Editing a nanobody against a glutaredoxin domain-containing protein

A leucine on a helix of the target lay in the middle of the modelled binding site, with charged residues nearby and a strand alongside. The target was a glutaredoxin domain-containing protein from an Acidobacteriota bacterium, possibly a single domain of it, and the binder was a nanobody of 122 residues.

Target sequence: MVKLIFYTRQNCHLCAVAKAVVRELQQYHDFQVEIRNVDDHPDWIRAYGDEVPVGIIGDRKVFKYRVKEDQLRLAILAS

Starting binder sequence: QVQLVESGGGLVQAGGSLRLSCAASGLTASNSINGWFRQAPGKEREFVAAIGNGRITSYADSVKGRFTISRDNSKNTQYLQMNSLKPEDTAVYYCAALQLSRSSDDEDKLYWGQGTQVTVSS

The predicted pose of the binder on its target:
């Protein structure tokens, strides 16, 4: 089962928009989402804090800042 | 520059078959996921099929069992074989390629062809 790690931050407009895209796809496709607030861990702040929202599948950054539905769909369905 | 060029669309009677082709340039086949989407008049673009690394394939429920996506890496070309066509399959079909990120400073990039019309008559 494909797993998307979604790095986010509170009070982040781009994060809210990207999360809505991710949740919409979850209603139609079977994949897991792990939400990580970058402020919960120093390593996450260093790695992703300036780029949130960030989506990771395996070791690959599939999006940063913005994501479109068709892009994420392809990444999920053929990973 | 990445370019995707579709061909093979046209008019066909219900029950018939068409094979769409999408020739890619500027992409590395081993570093991309290929797909097909379609858009009928007045409707949102919808997913049809995808083929990824390791030849993993996915299909929309509406086309499963009738359509087959494939890829020829030597020609950098993907195909959509469409069998048992129905009037509901009438749409502009777009090929897509998702170029996968290989760098921490890059993210995936999605490219589109210009589309090819498929019309299925009763």
């Amino acid at each position: 089962m494909v797993k998307l790690i979604f790095y986010t931050r509170q009070n982040c407009h781009l994060c809210a928009v990207a999360k809505a895209v991710v949740r919409e796809l979850q209603q139609y496709h079977d994949f897991q989402v792990e939400i990580r607030n970058v402020d919960d861990h120093p390593d996450w702040i260093r790695a992703y804090g300036d780029e949130v929202p960030v989506g990771i599948i395996g070791d690959r950054k599939v999006f940063k800042y913005r994501v479109k539905e068709d892009q994420l769909r392809l990444a999920i369905l053929a990973s | 520059q990445v370019q995707l060029v579709e061909s093979g669309g046209g008019l066909v009677q219900a029950g018939g078959s068409l094979r769409l082709s999408c020739a890619a340039s500027g992409l590395t086949a081993s570093n991309s996921i290929n797909g097909w989407f379609r858009q009928a008049p007045g409707k949102e673009r919808e997913f049809v099929a995808a083929i990824g690394n390791g030849r993993i394939t996915s299909y929309a429920d509406s086309v499963k069992g009738r359509f087959t996506i494939s890829r020829d890496n030597s020609k950098n070309t993907q195909y959509l074989q469409m069998n048992s066509l129905k009037p509901e399959d009438t749409a502009v079909y777009y090929c897509a390629a998702l170029q996968l990120s290989r760098s921490s400073d890059d993210e995936d990039k999605l490219y589109w062809g210009q589309g090819t019309q498929v019309t299925v008559s009763s």

All structures and binding outcomes here were predicted by computation, and none was measured. Residues are numbered sequentially along each chain, without an antibody numbering scheme.

The leucine, target L74, was enclosed by binder I33 in CDR1, F37 in the framework and L98 in CDR3. Binder R45 formed a salt bridge with target D70, against which binder L110 and W112 also rested. At the strand, binder D108 paired with target R60. Each variant was made from the best design so far, called the template, and compared with it.

1. The variant combined N34K, D106G and L110R, and the predicted effect on affinity was strongly detrimental. In the template, binder L110 lay against target D70 and Q71, while N34 only grazed target L74 and D106 only grazed target K61. The variant could not be placed reliably on the target, so there were no new contacts to examine, and this result alone could not apportion the loss among the edits.

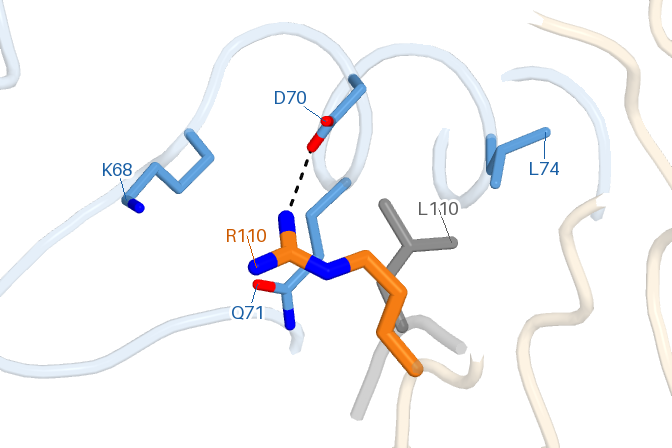
L110R, with the old side chain in gray, the new one in orange, and target K68, D70, Q71 and L74 in blue. Throughout, dashed lines are the polar contacts of just the one model drawn; the text goes by what most predictions agree on, which may be fewer bonds.

2. Following R55G in CDR2, predicted affinity stayed near that of the template. Neither arginine nor glycine made lasting contact with the target, which probably explains why a long, charged side chain could be spared. The edit was not carried forward.

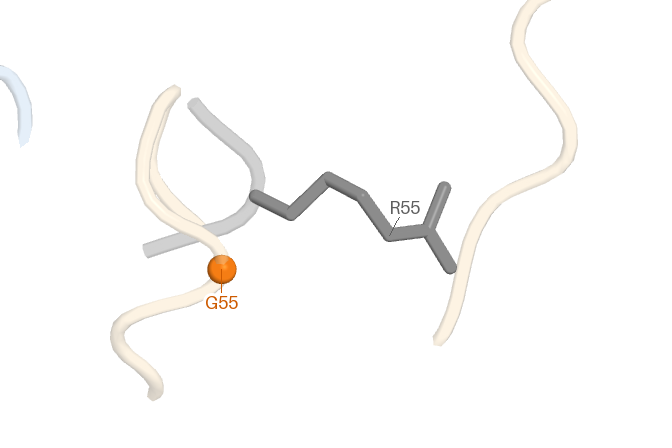
R55G, with no target residue near enough to be drawn.

3. The S101T variant was predicted to bind less tightly than the template. The serine, in CDR3, brushed target R60 and K61, whereas threonine brushed only R60. Its added methyl group may have disturbed the loop, but such faint contacts offered no firm explanation.

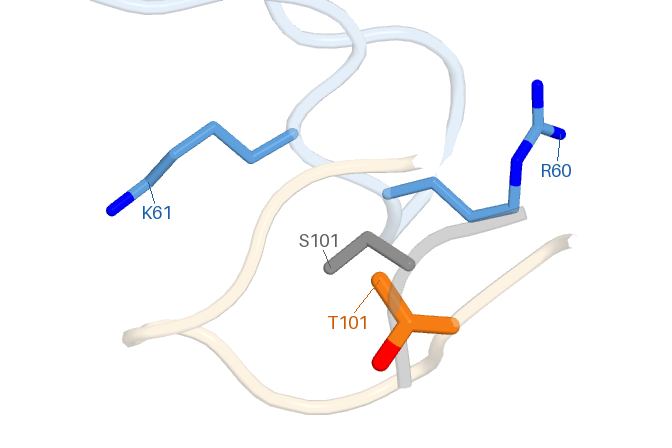
S101T beside target R60 and K61.

4. The computed effect of D106W, also in CDR3, was detrimental. Tryptophan made no more than the glancing contact with target K61 that aspartate had made, and binder D108 lost its packing against target V62. The edit thus removed a negative charge near a lysine and gained no packing for its bulk.

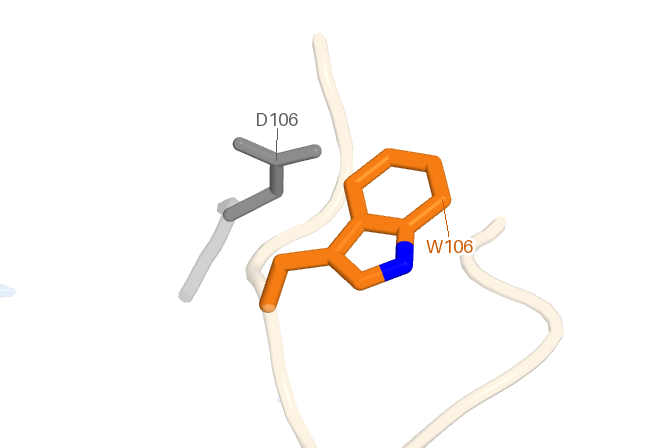
D106W, with no target residue within drawing distance.

5. After L110W, modelled affinity fell sharply. The leucine, late in CDR3, had fitted against target D70 and Q71, and with tryptophan no dependable binding arrangement emerged. The large indole ring may have been more than the space beside the helix could hold.

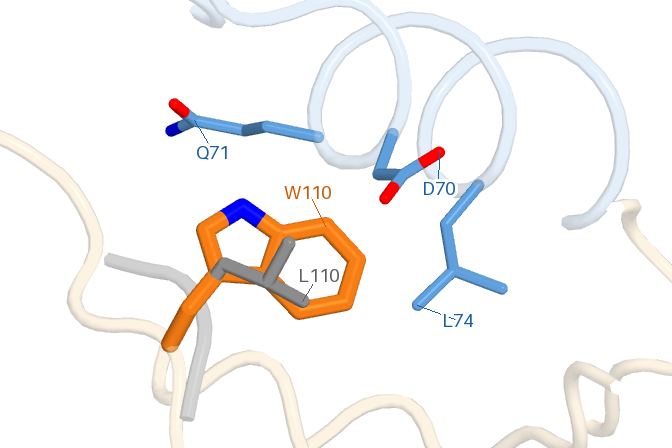
L110W near target D70, Q71 and L74.

6. The variant carrying L110R alone was predicted to bind far less tightly than the template. Arginine might seem a natural partner for target D70, yet the complex could no longer be modelled with confidence. This edit was therefore sufficient for a loss like that of variant 1. Together with the tryptophan result, it suggested that the position depended on the size and shape of leucine.

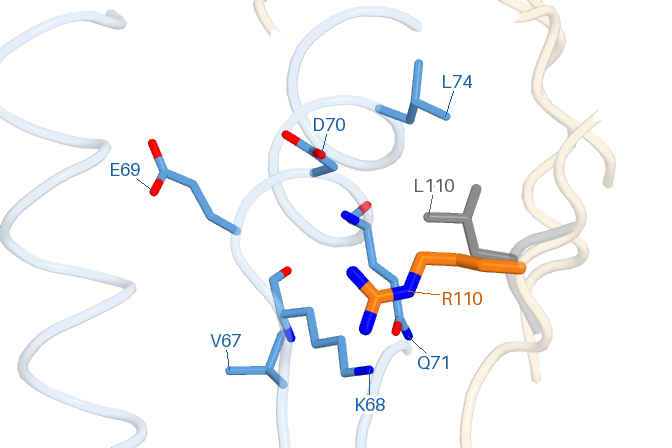
L110R laid onto the template's pose, with target residues including K68, D70, Q71 and L74.

7. For I56K in CDR2, essentially no effect on affinity was expected. Isoleucine had skimmed target L77, A78 and S79. Lysine packed against target A78 and hydrogen-bonded to the backbone of target S79, while binder E107 gained contact with target K61. Polar contacts at an interface edge compete with water, which may explain the lack of benefit. The starting design remained the template.

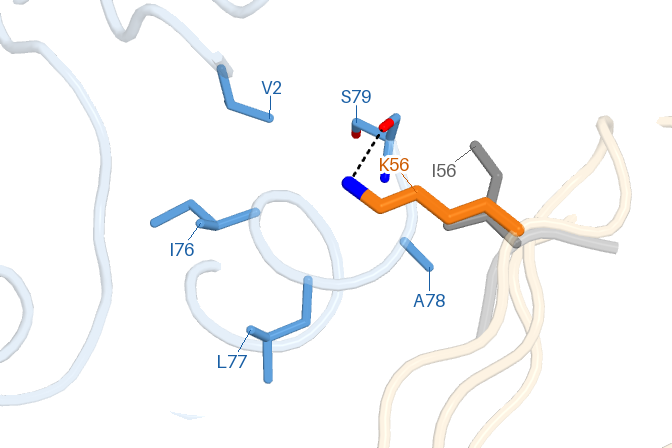
I56K with target residues including L77, A78 and S79.

8. Following R102Y, S103G and E107V in CDR3, predicted affinity increased. Tyrosine lay against target R60, where the binder's arginine had lacked a steady partner, and position 103 stayed out of contact. Valine packed against target K61 and F63, replacing the glutamate's contact with target K64. Less positive charge near target R60 and nonpolar packing on the strand were both plausible causes, but no edit was isolated. This variant became the template.

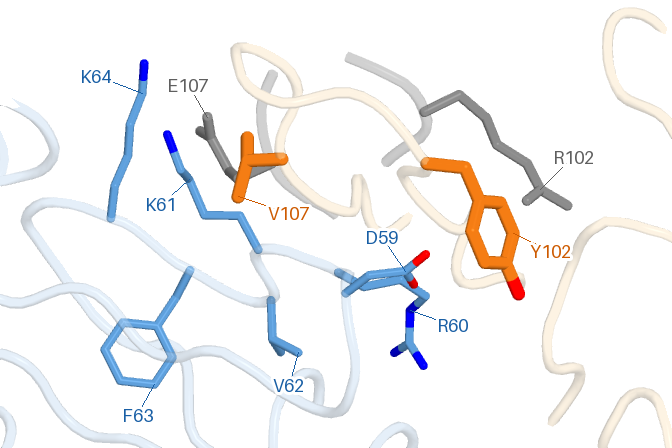
E107V and R102Y along target residues D59 to K64.

9. The G35S variant was modelled as binding about as tightly as the template. Serine, in CDR1, pressed against target L74, which glycine had scarcely reached, and binder L100 gained contact with target A78. However, binder I33 withdrew from target L74, and binder L98 and D108 lost contacts with target Q71. The changes appeared to cancel, and glycine was retained.

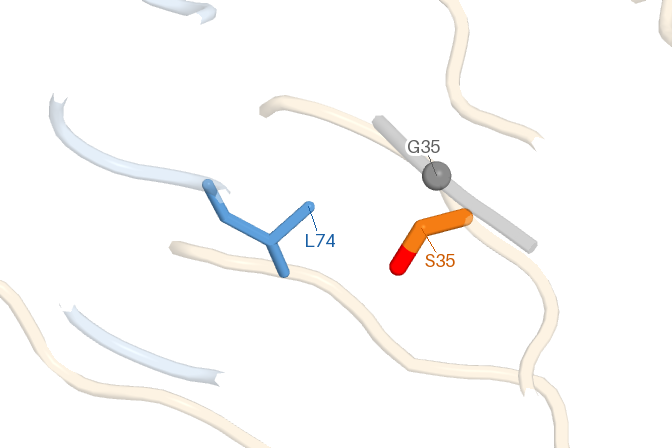
G35S next to target L74.

10. No appreciable effect on affinity was predicted for I51V in CDR2. Both side chains made only marginal contact with target A78, so shortening the residue by one carbon left the interface much as it was. The template was unchanged.

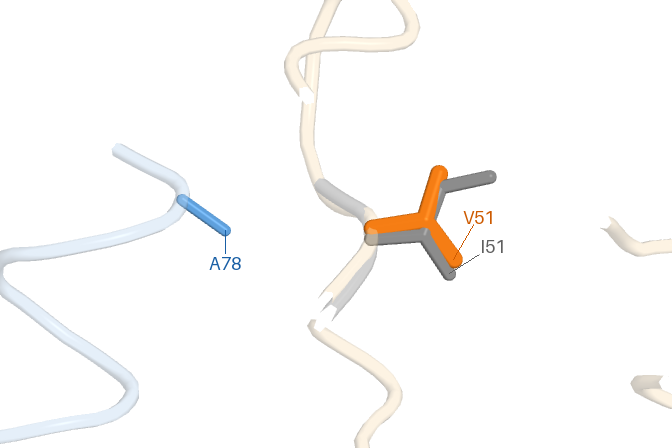
I51V near target A78.

11. With D106I, computed affinity decreased. Isoleucine, like aspartate, only grazed target K61, so the contacts did not account for the loss. Since tryptophan had also been unfavorable here, the loop may have preferred a small acidic residue, whether for solvation, conformation or attraction to the basic strand.

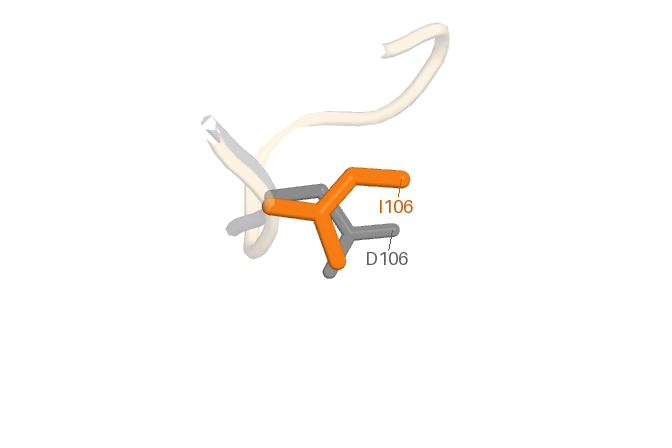
D106I, with no target residue close enough to appear.

12. The S101L variant was expected to bind about as tightly as the template and was not adopted. In this template the serine hydrogen-bonded to the backbone of target K61. Leucine gave up that bond and only brushed target R60, but binder Y102 gained packing against target D59, as did binder D108 against target R60. These gains may have offset the missing bond.

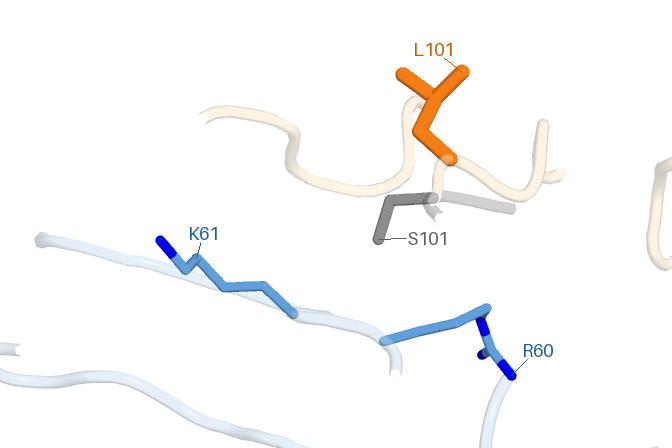
S101L beside target R60 and K61.

13. The joint effect of I33K, I51L and V107I was predicted to be detrimental. Lysine kept the contact with target A78 but lost target L74, as did binder F37. Position 51 remained marginal, and I107 added target K64 to its contacts with K61 and F63. Binder A50 and I56 gained packing near the target's C terminus, Y102 left target R60, and S101 exchanged its bond to target K61 for one to R60. A charge introduced beside the central leucine was a likely cause, although the edits were not tested separately.

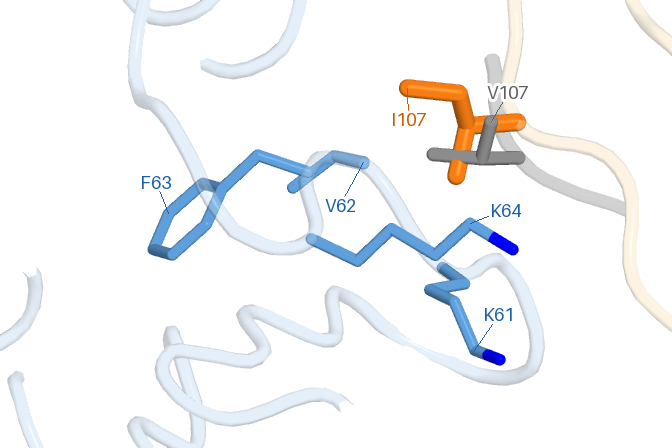
V107I with target K61, V62, F63 and K64.

14. Following G35D, predicted affinity dropped steeply. Glycine had sat just within reach of target L74, and the aspartate variant had no trustworthy placement on the target. Because serine had been tolerated, the probable difficulty was burying a somewhat larger, charged group against a hydrocarbon side chain.

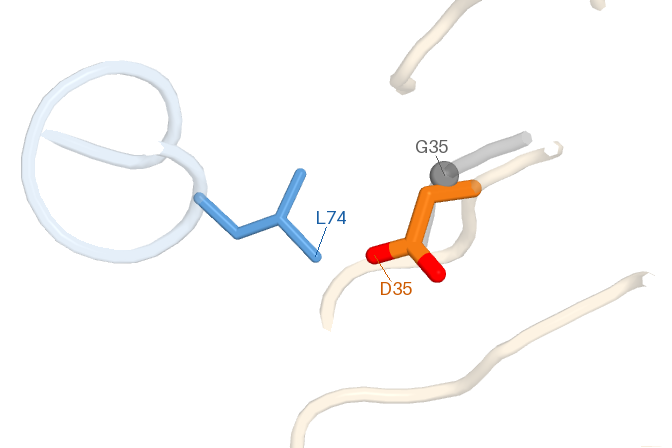
G35D next to target L74.

15. The I33V variant was predicted to bind far more tightly than the template. Valine kept the packing against target L74 and A78 and added target L77. Binder N53 gained a hydrogen bond to the backbone of target S79, and binder L100 reached target A78. In exchange, binder F47 left target L77, and binder L98 and D108 lost contacts with target Q71. The smaller nonpolar side chain may have let the helix settle more snugly against CDR1 and CDR2. This variant became the template.

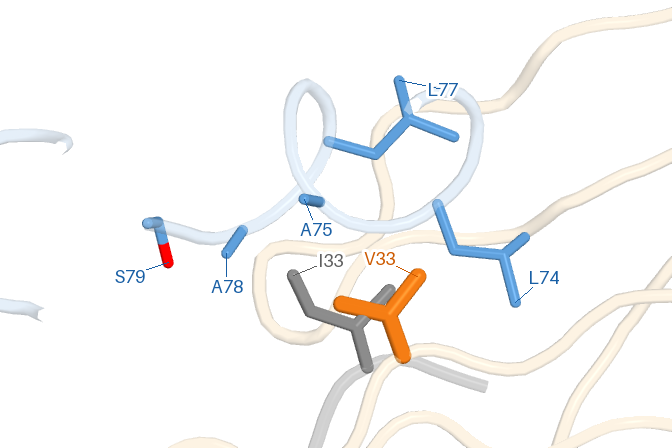
I33V among target L74, A75, L77, A78 and S79.

16. The modelled effect of S30R in CDR1 was detrimental. Neither residue held a steady contact with the target, but the hydrogen bond from binder N53 to the backbone of target S79 disappeared. The arginine may have acted indirectly, by shifting the neighboring loop.

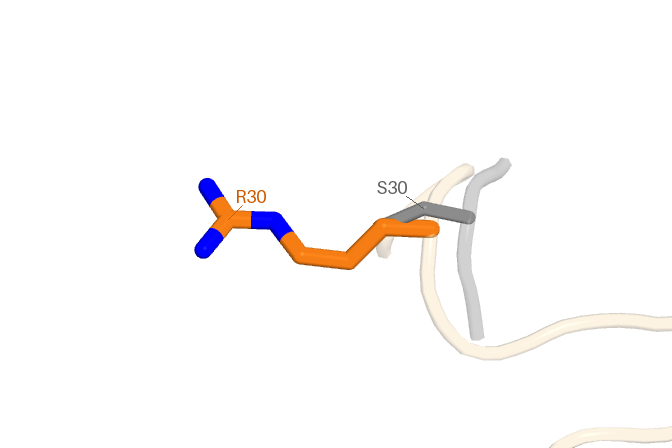
S30R, with no target residue near enough to be shown.

17. After Y102N, predicted affinity increased. In this template the tyrosine hydrogen-bonded to the backbone of target S79. Asparagine made no lasting target contact, but the backbone of binder G54 gained a hydrogen bond to that serine. Removing the ring may have given CDR2 better access to the end of the target chain. The edit was carried forward into the template.

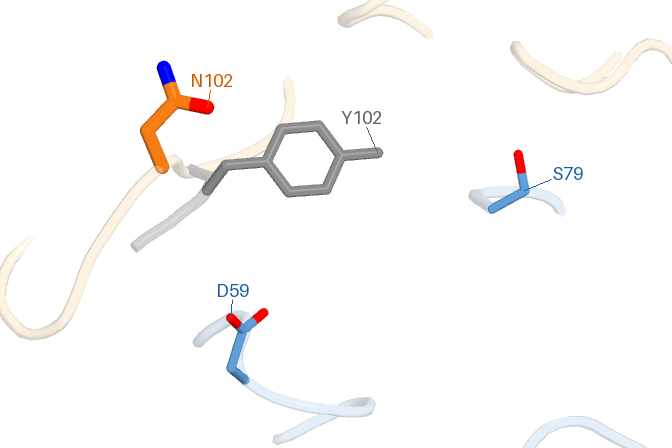
Y102N with target D59 and S79.

18. The D108Y variant was computed to bind far less tightly than the template. Aspartate had formed a salt bridge with target R60 and backbone-to-backbone hydrogen bonds with target K61 and V62. Tyrosine instead lay against target V62, F63 and K64, with its backbone bonded to target Q71. Binder N53 and G54 also lost their bonds to target S79. Aromatic packing apparently could not replace the charge pair and the backbone pairing.

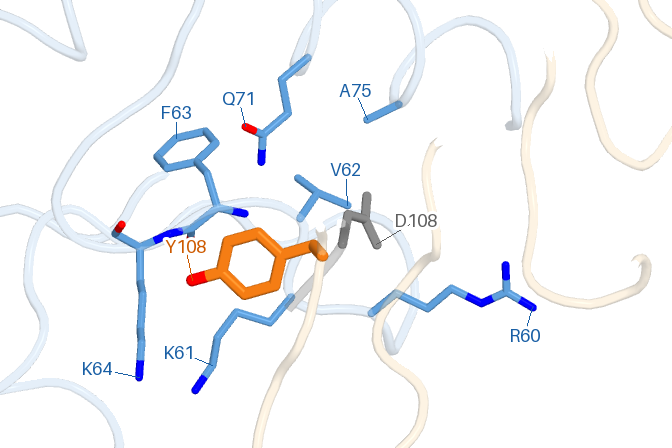
D108Y with target R60 to K64, Q71 and A75.

19. For G52T, S101L and K109E together, the predicted effect was strongly detrimental. T52 in CDR2 grazed target L77 and A78, where glycine had grazed only L77. L101 lost the serine's bond to target K61, and E109 brushed target Q71 from a previously unengaged CDR3 position. Binder F47 and N102 gained packing, but V33 left target L77, N53 lost its bonds to target S79, and binder D105 approached the like-charged target E51. S101L had been neutral on an earlier template, which cast suspicion on the other edits without settling the cause.

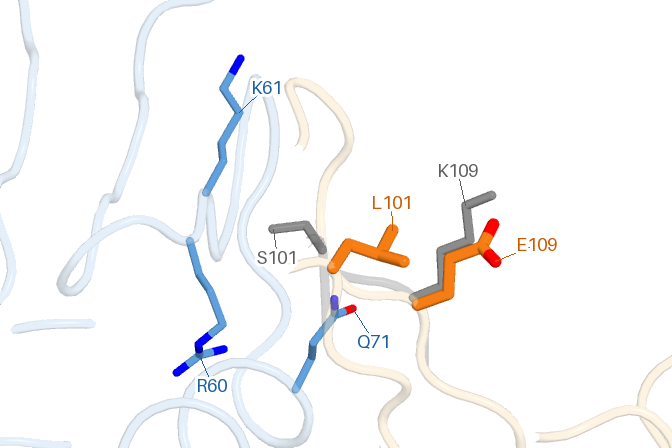
S101L and K109E with target R60, K61 and Q71.

The best design overall was variant 17, which differed from the start by I33V, R102N, S103G and E107V. It was predicted to bind far more tightly than the starting design, and its interface was modelled with confidence.

Final binder sequence: QVQLVESGGGLVQAGGSLRLSCAASGLTASNSVNGWFRQAPGKEREFVAAIGNGRITSYADSVKGRFTISRDNSKNTQYLQMNSLKPEDTAVYYCAALQLSNGSDDVDKLYWGQGTQVTVSS

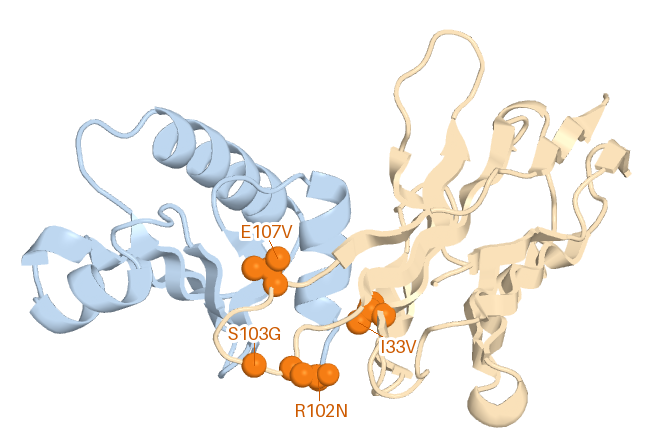
The whole final complex, with the target in pale blue, the binder in pale orange and the side chains that differ from the start as orange spheres.

The predictions favored a closely fitted nonpolar surface over the target helix. Binder V33, F37 and L98 surrounded target L74, with valine much preferred to isoleucine at position 33 and either glycine or serine acceptable at 35. Around target D70, the favored design kept the salt bridge from binder R45, the ring of W112 and a leucine at 110.

Along the target strand, the predictions favored aspartate at binder position 108, paired by charge with target R60 and through its backbone with target K61 and V62. Binder V107 covered target K61, F63 and K64, although its own contribution was never isolated. At target S79, hydrogen bonds from binder N53 and G54 accompanied predicted gains, and asparagine was preferred to tyrosine at binder position 102.

The changes to avoid, on these predictions, were charged residues beside target L74 and, in the binder, tryptophan or arginine at 110, tyrosine at 108, large hydrophobic residues at 106, threonine at 101 and arginine at 30. Extra contacts at the rim did not by themselves raise predicted affinity. The models favored compact side chains against the helix, with the polar anchors around it left intact.